The starting design was a 69-residue minibinder that lay with its second and third helices against a mostly helical face of the target, a PIN domain nuclease from Eggerthellaceae. All structures and binding effects here are model predictions, and experiments might show otherwise.

Target sequence: MGALVDTNVVIDALADRGEWADDAKSLLFLASQGKAHLAVSGSTLTDIYYLVNRYVYHDKARSLQVVSILLDSLSVADVGFGECLRGAHSGIRDFEDAVVAEAARRAGLDYIVTRNERDYRGSEVPVISPGAYLKKLLG

Starting binder sequence: MKDLKKIKKEFEKLFPNADPKLLEKLFRLAIVLVAIVYYDEDDEKFTEKTEDLMKFFKKIYEKFKKAQQ

Computed backbone of the complex, before any changes:
């Protein structure tokens, strides 16, 4: 059983954001220990690098260490021509989310983990909250 | 000054039977999660938050282990 976690879930863990931080951190912990198969899109990693470098470290080497640690624990769902083309014809409202959903489908993942389930309405891959997914893993 | 050796020793005590490779990954993850939020804080606060996170991860580890029985 595997899932794609969207960019906001990763940010919730890294920035200790609100009520979702604990569930997001728990998911990253389980992934780091090989107890959960979690994937991100490549754009999530470039977004994380940008945010950490711009707003936290202002240092390439330190910011790349964050990316490296995430890559130690997470796989990357590929985006190619097909994902972009299918995303462009998707019923999912936002193109970036549509491409993410196609990447999850191509990777054979069982879920997209997001705290904004509505953003992926129309996805062929089932959508689940971080807390609900954590319950599946623990339960 | 952040005393990472001391923090790592406390981390090892919480997971005494853990595979060393997985423990190192967990330690690196924990440090990154605390550092992003608390990188400007003094060493006592950084140590405190790191220890809080380690205890939180121990709690999740025990829940997962129990669910596998």
């Amino acid at each position: 059983m595997g899932a794609l976690v969207d960019t906001n879930v990763v940010i919730d863990a890294l920035a200790d954001r609100g009520e979702w931080a604990d569930d997001a951190k728990s998911l990253l912990f389980l992934a780091s220990q090989g107890k959960a198969h979690l994937a991100v899109s490549g754009s999530t990693l470039t977004d994380i690098y940008y945010l950490v470098n711009r707003y936290v470290y202002h240092d390439k080497a330190r910011s790349l260490q964050v990316v490296s640690i995430l890559l130690d624990s997470l796989s990357v769902a590929d985006v190619g021509f097909g994902e972009c083309l299918r995303g462009a014809h998707s019923g999912i409202r936002d193109f970036e989310d549509a491409v993410v959903a196609e990447a999850a489908r191509r990777a054979g993942l069982d879920y997209i983990v997001t705290r904004n389930e509505r953003d992926y309405r129309g996805s062929e891959v089932p959508v689940i909250s971080p807390g609900a997914y954590l319950k599946k893993l623990l339960g | 000054m952040k005393d990472l050796k001391k923090i790592k020793k406390e981390f090892e005590k919480l997971f005494p039977n853990a595979d060393p490779k997985l423990l190192e990954k967990l330690f690196r993850l924990a440090i990154v999660l605390v550092a992003i939020v608390y990188y400007d804080e003094d060493d006592e606060k950084f140590t405190e938050k790191t220890e809080d996170l380690m205890k939180f991860f121990k709690k999740i580890y025990e829940k997962f282990k129990k669910a596998q029985q």

Along binder helix 2, Leu29, Val32, Leu33, Ile36 and Val37 covered a nonpolar stretch of the target that included Ala13, Leu14, Ala15, Leu28, Val66 and Ile69. Hydrogen bonds from binder Leu22, Lys25 and Tyr39 flanked it. On helix 3, Phe57, Ile60 and Tyr61 gathered around target Phe29, while binder Lys63, Phe64 and Ala67 met target Leu138. Each variant was made from the baseline, meaning the best binder up to that point.

For the binder in complex with the target, p.Phe64Glu was predicted to be a strongly affinity-reducing change. Phe64 had rested against target Leu30, Lys35 and Leu138, and with glutamate there the binder could not be placed reliably. Putting a charge between two leucines, in place of an aromatic ring, was probably too costly. The change was dropped.

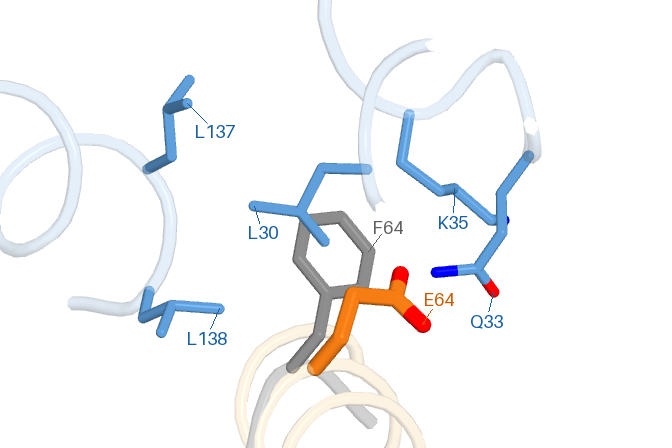
The p.Phe64Glu site, with the old side chain in gray, the new one in orange, and target residues including Leu30, Lys35 and Leu138 in blue. Here and below, any dashes link polar atoms that lie close in one sampled model; the text counts only contacts that most of the models share.

The variant with p.Lys25Ala, p.Leu29Ala and p.Ala35Gln was assessed next, and its computed binding was far weaker than the baseline's. Position 25 lost its hydrogen bonds to the backbone of target Ser32 and Asp72, and position 29 traded target Leu28 and Ile69 for Phe29. Binder Leu22 also let go of target Gln33. A new backbone hydrogen bond from Gln35 to target Tyr57 apparently did not compensate, though the blame could not be assigned to any one change. None was kept.

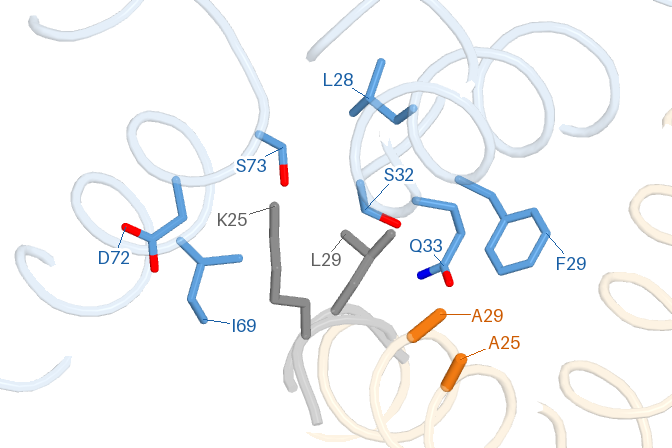
The p.Leu29Ala and p.Lys25Ala sites with target Leu28, Phe29, Ser32, Gln33, Ile69 and Asp72.

The binder with p.Ala35Tyr was expected to bind far less avidly than the baseline. Ala35, on helix 2, had only grazed target Tyr57, and the variant had no dependable binding arrangement. There may have been too little room for another ring beside that tyrosine. Alanine stayed.

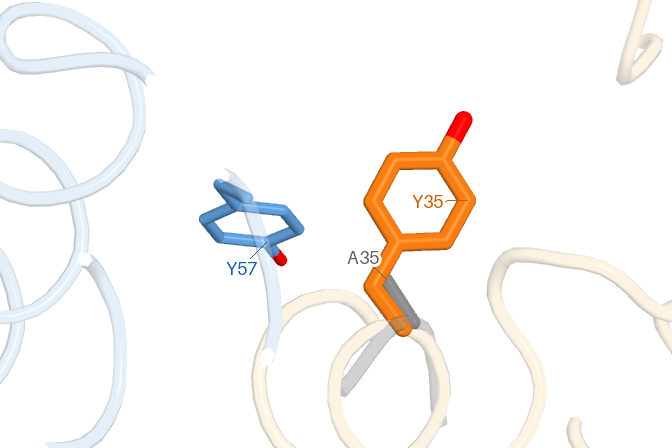
The p.Ala35Tyr site beside target Tyr57.

In the modelled complex, p.Phe64Trp was a strongly affinity-enhancing change. Tryptophan met the same target residues as phenylalanine had: Leu30, Lys35 and Leu138. Its larger ring system plausibly covered the leucines and the hydrocarbon part of the lysine more completely. This variant became the baseline.

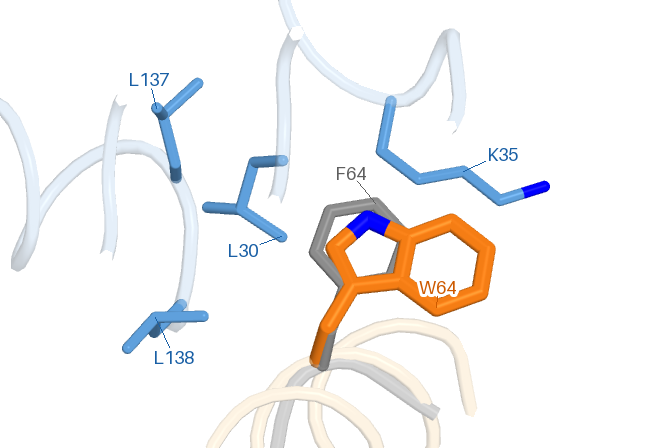
The p.Phe64Trp site with target Leu30, Lys35, Leu137 and Leu138.

For the variant combining p.Ile36Val, p.Trp64Lys and p.Gln68Leu, predicted binding was much weaker than that of the baseline. Ile36 had contacted target Leu14, Tyr57 and Val66, whereas Gln68 had hardly reached target Leu137, and no convincing complex emerged after the changes. Replacing the ring at 64 with a charge echoed p.Phe64Glu, but the other changes could have contributed. The set was discarded.

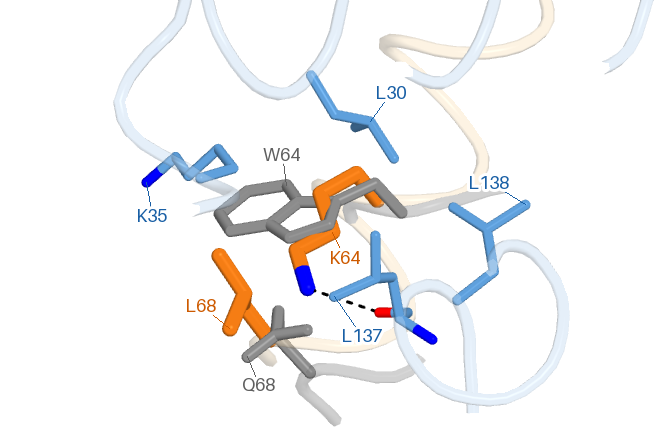
The p.Trp64Lys and p.Gln68Leu sites with target Leu30, Lys35, Leu137 and Leu138.

With p.Leu33Val, the binder was predicted to hold the target much less avidly than the baseline did. Leu33, on helix 2, had reached target Ala13 and Leu14, but valine reached only Leu14, and binder Ile36 lost target Tyr57. Despite new contacts from binder Leu53 and Phe56 to target Lys25, the shorter, beta-branched side chain seemed to leave this site underfilled. Leucine was retained.

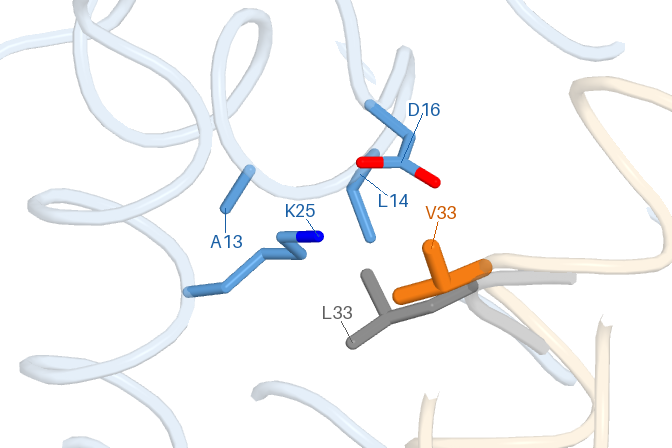
The p.Leu33Val site with target Ala13, Leu14, Asp16 and Lys25.

The change p.Val37Trp was computed to reduce affinity sharply. Like valine, tryptophan lay against target Ala15, and it added hydrogen bonds to the backbone of target Leu14 and Ala15. Binder Ile36 gained target Val56, but binder Leu33 lost target Ala13. The bulky ring may have disturbed the seating of helix 2, although the contacts did not account for so large a loss. Valine remained.

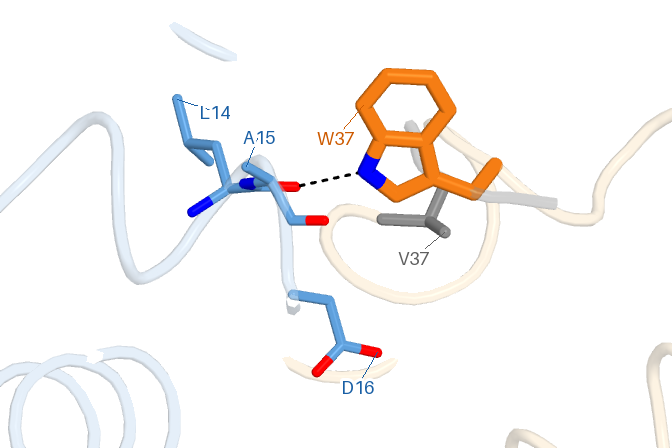
The p.Val37Trp site with target Leu14, Ala15 and Asp16.

When the p.Ala35Asp variant was assessed, its modelled binding was stronger than the baseline's. Where alanine had scarcely met target Tyr57, aspartate lay against it, hydrogen-bonded to it and formed a salt bridge with target Arg62. A short acidic side chain likely suited these two polar partners without the bulk of tyrosine. The baseline now carried Asp35 as well as Trp64.

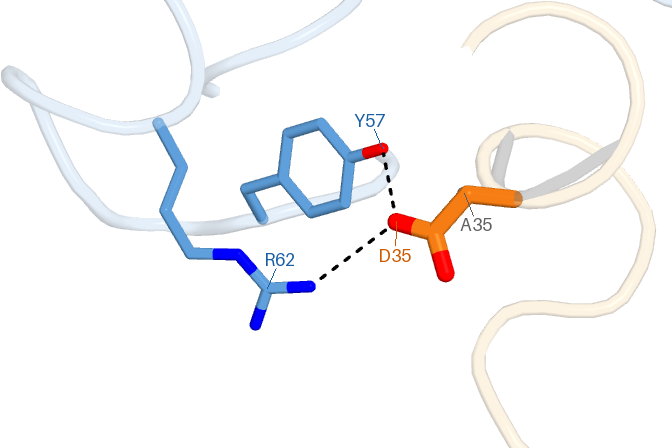
The p.Ala35Asp site with target Tyr57 and Arg62.

The binder with p.Gln68Asn was expected to bind about as avidly as the baseline. Gln68, near the end of helix 3, had no lasting target contact in this baseline, and asparagine only brushed target Leu137. Binder Ile60 picked up target Leu138, but the swap of amides looked too peripheral to matter and was not adopted.

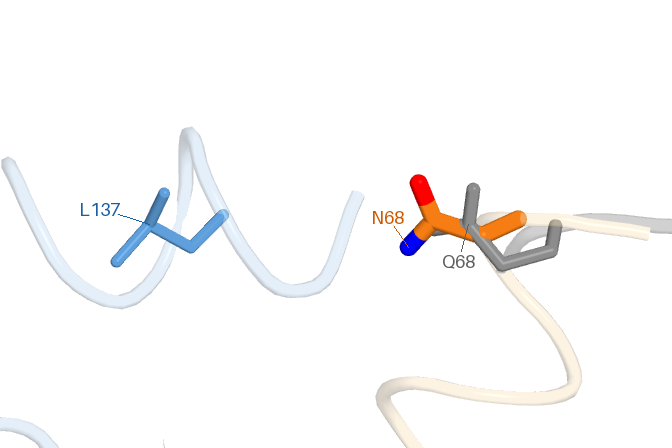
The p.Gln68Asn site near target Leu137.

Together, p.Asp19Ser, p.Val32Met and p.Asp40Gln were affinity-neutral in the predicted complex. Loop positions 19 and 40 had no stable hold on the target before or after. Met32 kept valine's contacts with target Val66 and Ile69 and extended to Leu14. Among other shifts, binder Phe15 gained target Phe29 while binder Leu29 lost target Ile69. The added contacts brought no evident benefit, and the baseline stood.

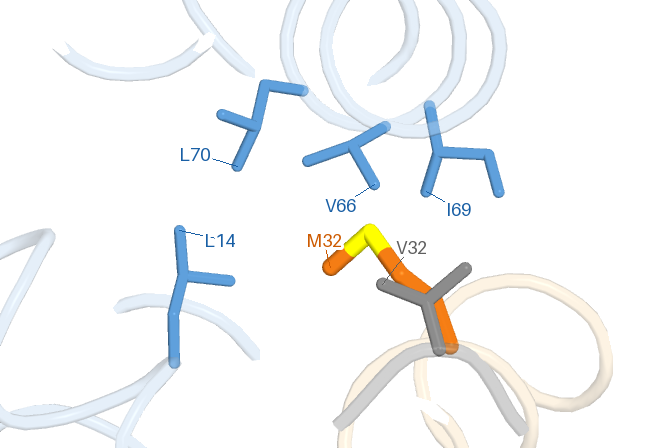
The p.Val32Met site with target Leu14, Val66, Ile69 and Leu70.

For the p.Arg28Trp variant, computed binding was on par with the baseline's. Arg28, on helix 2, had leaned on target Ile69 and formed a salt bridge with target Asp72. Tryptophan kept only the Ile69 contact, which suggested that the salt bridge added little or that the ring made up for it. Arginine stayed.

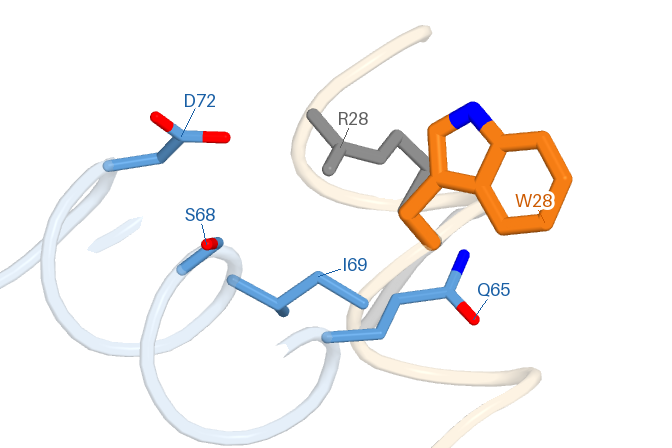
The p.Arg28Trp site with target Gln65, Ser68, Ile69 and Asp72.

A binder carrying p.Leu22Val, p.Ile36Asp and p.Ala67Asp was predicted to bind far less avidly than the baseline. Leu22 had engaged target Gln33, Ile36 had sat among target Leu14, Tyr57 and Val66, and Ala67 had met target Leu138. The variant's position on the target was left uncertain. Burying a carboxylate at 36 was a likely cause, though it was not tested alone. All three changes were dropped.

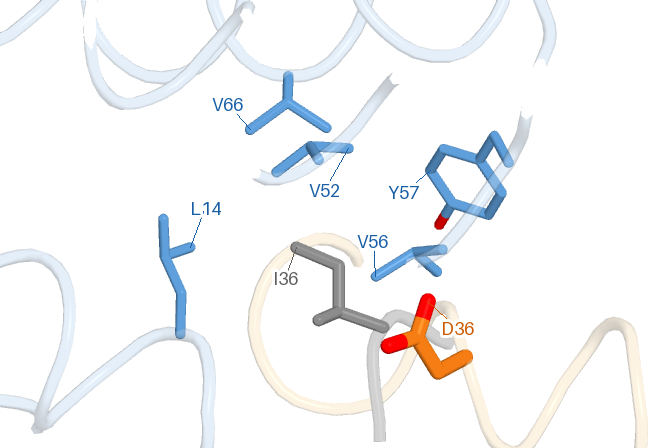
The p.Ile36Asp site, with the variant laid onto the earlier design's pose, among target Leu14, Val52, Val56, Tyr57 and Val66.

For the bound design, p.Ile60Val was modelled as an affinity-neutral change. Valine preserved this helix 3 position's contacts with target Ser26, Phe29 and Leu30, so the extra carbon of isoleucine appeared dispensable. The baseline kept Ile60.

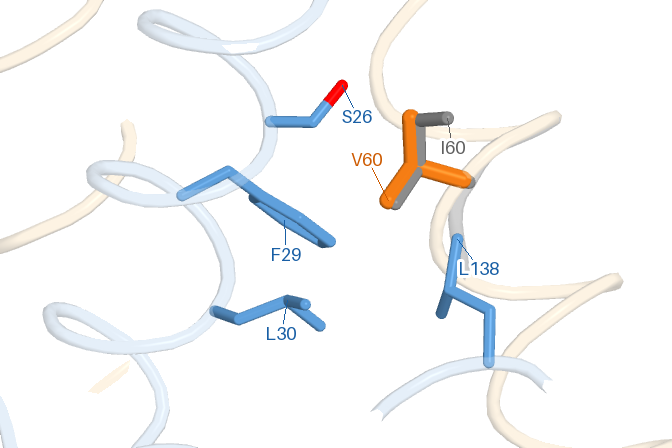
The p.Ile60Val site with target Ser26, Phe29, Leu30 and Leu138.

Predicted binding of the p.Arg28Asn variant was level with that of the baseline. Asparagine still touched target Ile69 but gave up the salt bridge to target Asp72. Since both a small amide and a large ring could stand in for arginine, that ion pair was probably worth little, as is common for those exposed to water. The change was not carried forward.

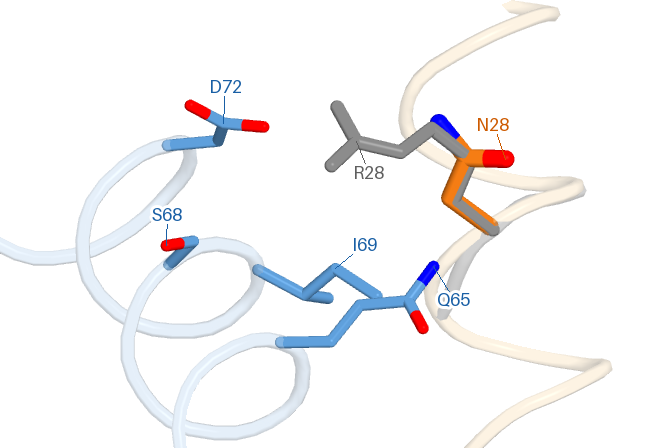
The p.Arg28Asn site with target Gln65, Ser68, Ile69 and Asp72.

The binder with p.Leu26Ala, p.Val32Met and p.Lys63Arg was expected to bind more avidly than the baseline. Each position kept its target partners: Phe29 for Ala26, Val66 and Ile69 for Met32, and Leu138 for Arg63. Around them, binder Phe15 and Leu29 gained target Phe29 and binder Ile60 gained target Leu138, while binder Leu29 and Phe57 lost target Ile69 and Lys25, respectively. Repacking around target Phe29 may have helped, but no change was isolated, and Met32 had earlier been part of a neutral set. All three entered the baseline.

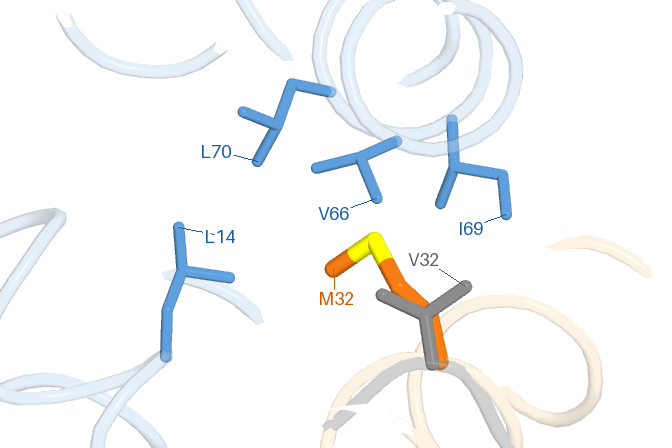
The p.Val32Met site in this variant, with target Leu14, Val66, Ile69 and Leu70.

In the computed complex, p.Leu33Met was an affinity-neutral change. The side chain left target Ala13 and Leu14 for target Lys25 and Leu28, and binder Leu29 lost target Phe29. Unlike valine, methionine was apparently long and flexible enough to find comparable packing nearby. Leucine remained in place.

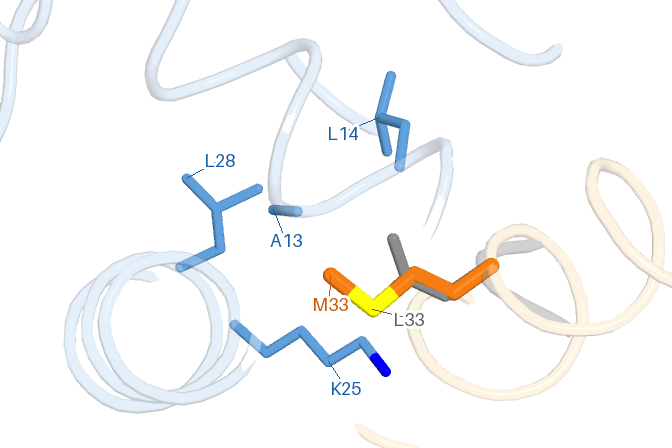
The p.Leu33Met site with target Ala13, Leu14, Lys25 and Leu28.

For p.Leu33Arg, at the same position, modelled binding was far weaker than the baseline's. With arginine replacing the leucine that had lain on target Ala13 and Leu14, no trustworthy placement was found. Taken with valine and methionine, this suggested that the site needed nonpolar character as well as reach. The change was rejected.

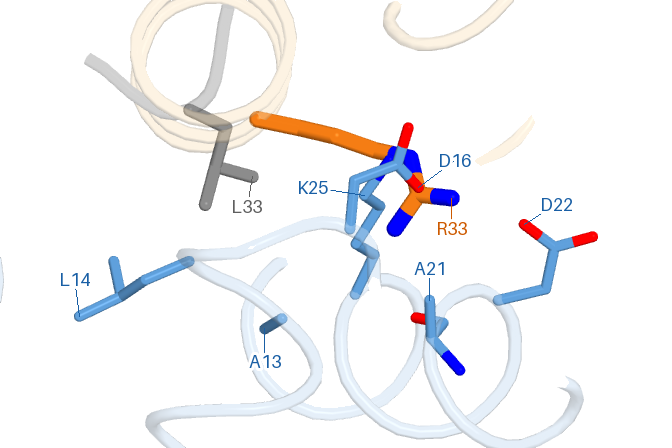
The p.Leu33Arg site, with the variant superimposed on the earlier design's pose, near target Ala13, Leu14, Asp16, Asp22 and Lys25.

With p.Tyr39Ala, p.Ile60Val and p.Ala67Lys, the binder was predicted to bind about as avidly as the baseline. Loop residue 39 gave up target Val56 and Tyr57 and merely skimmed Arg62, while Val60 kept all of isoleucine's partners. Lys67 stayed on target Leu138 and added a hydrogen bond to the backbone of target Lys136, and binder Phe57 regained target Lys25. Gains may have offset losses, or each may have been small. The baseline was unchanged.

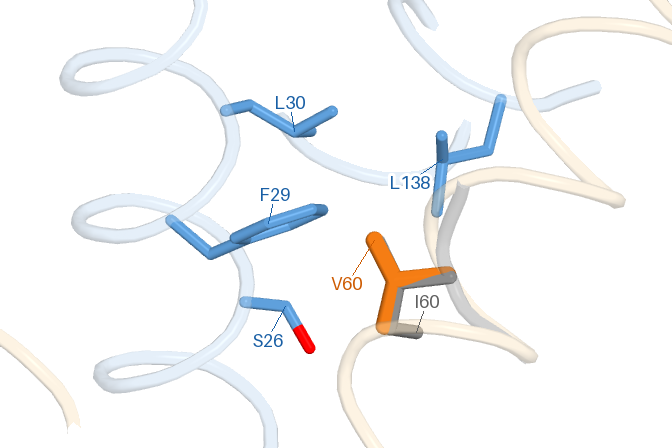
The p.Ile60Val site in this variant, with target Ser26, Phe29, Leu30 and Leu138.

The change p.Asp40Gln was computed to be affinity-neutral. Neither side chain at this loop position made a persistent target contact, which probably explained why removing the charge mattered little. A backbone hydrogen bond appeared between binder Ile36 and target Tyr57 without evident benefit, and aspartate was kept.

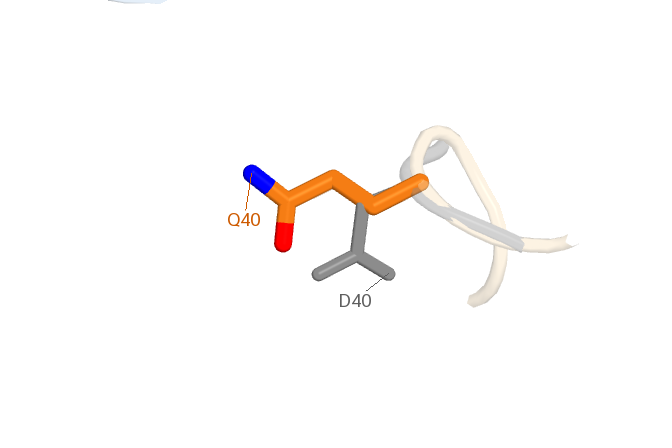
The p.Asp40Gln site, with no target residue close enough to be drawn.

The best design overall carried p.Leu26Ala, p.Val32Met, p.Ala35Asp, p.Lys63Arg and p.Phe64Trp. It was predicted to bind far better than the starting design, and its interface was modelled with confidence.

Final binder sequence: MKDLKKIKKEFEKLFPNADPKLLEKAFRLAIMLVDIVYYDEDDEKFTEKTEDLMKFFKKIYERWKKAQQ

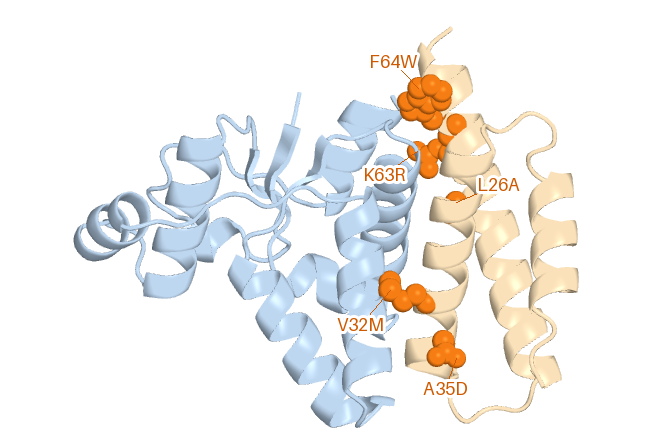
The whole final complex, with the target in pale blue, the binder in pale orange and the side chains that differ from the start as orange spheres.

The predictions favored a mainly nonpolar two-helix face with well-matched polar groups at its edge. On binder helix 3, the clearest preference was for a large aromatic residue at 64, tryptophan over phenylalanine, against target Leu30, Lys35 and Leu138. On helix 2, they favored leucine or methionine at 33, and aspartate at 35 to pair with target Tyr57 and Arg62. The best design also kept Lys25, Leu29 and Ile36, which were only replaced within unfavorable combinations, and it surrounded target Phe29 with nonpolar side chains. Binder Ala26, Met32 and Arg63 were supported only as a group. Binder positions 28, 40 and 68 tolerated the single changes tried, and 60 accepted either isoleucine or valine.

The predictions disfavored charge at the binder's nonpolar anchors, directly at 33 and 64 and less certainly at 36. They also disfavored shortening 33 to valine and placing bulky rings at 35 or 37, even when the ring at 37 brought new hydrogen bonds.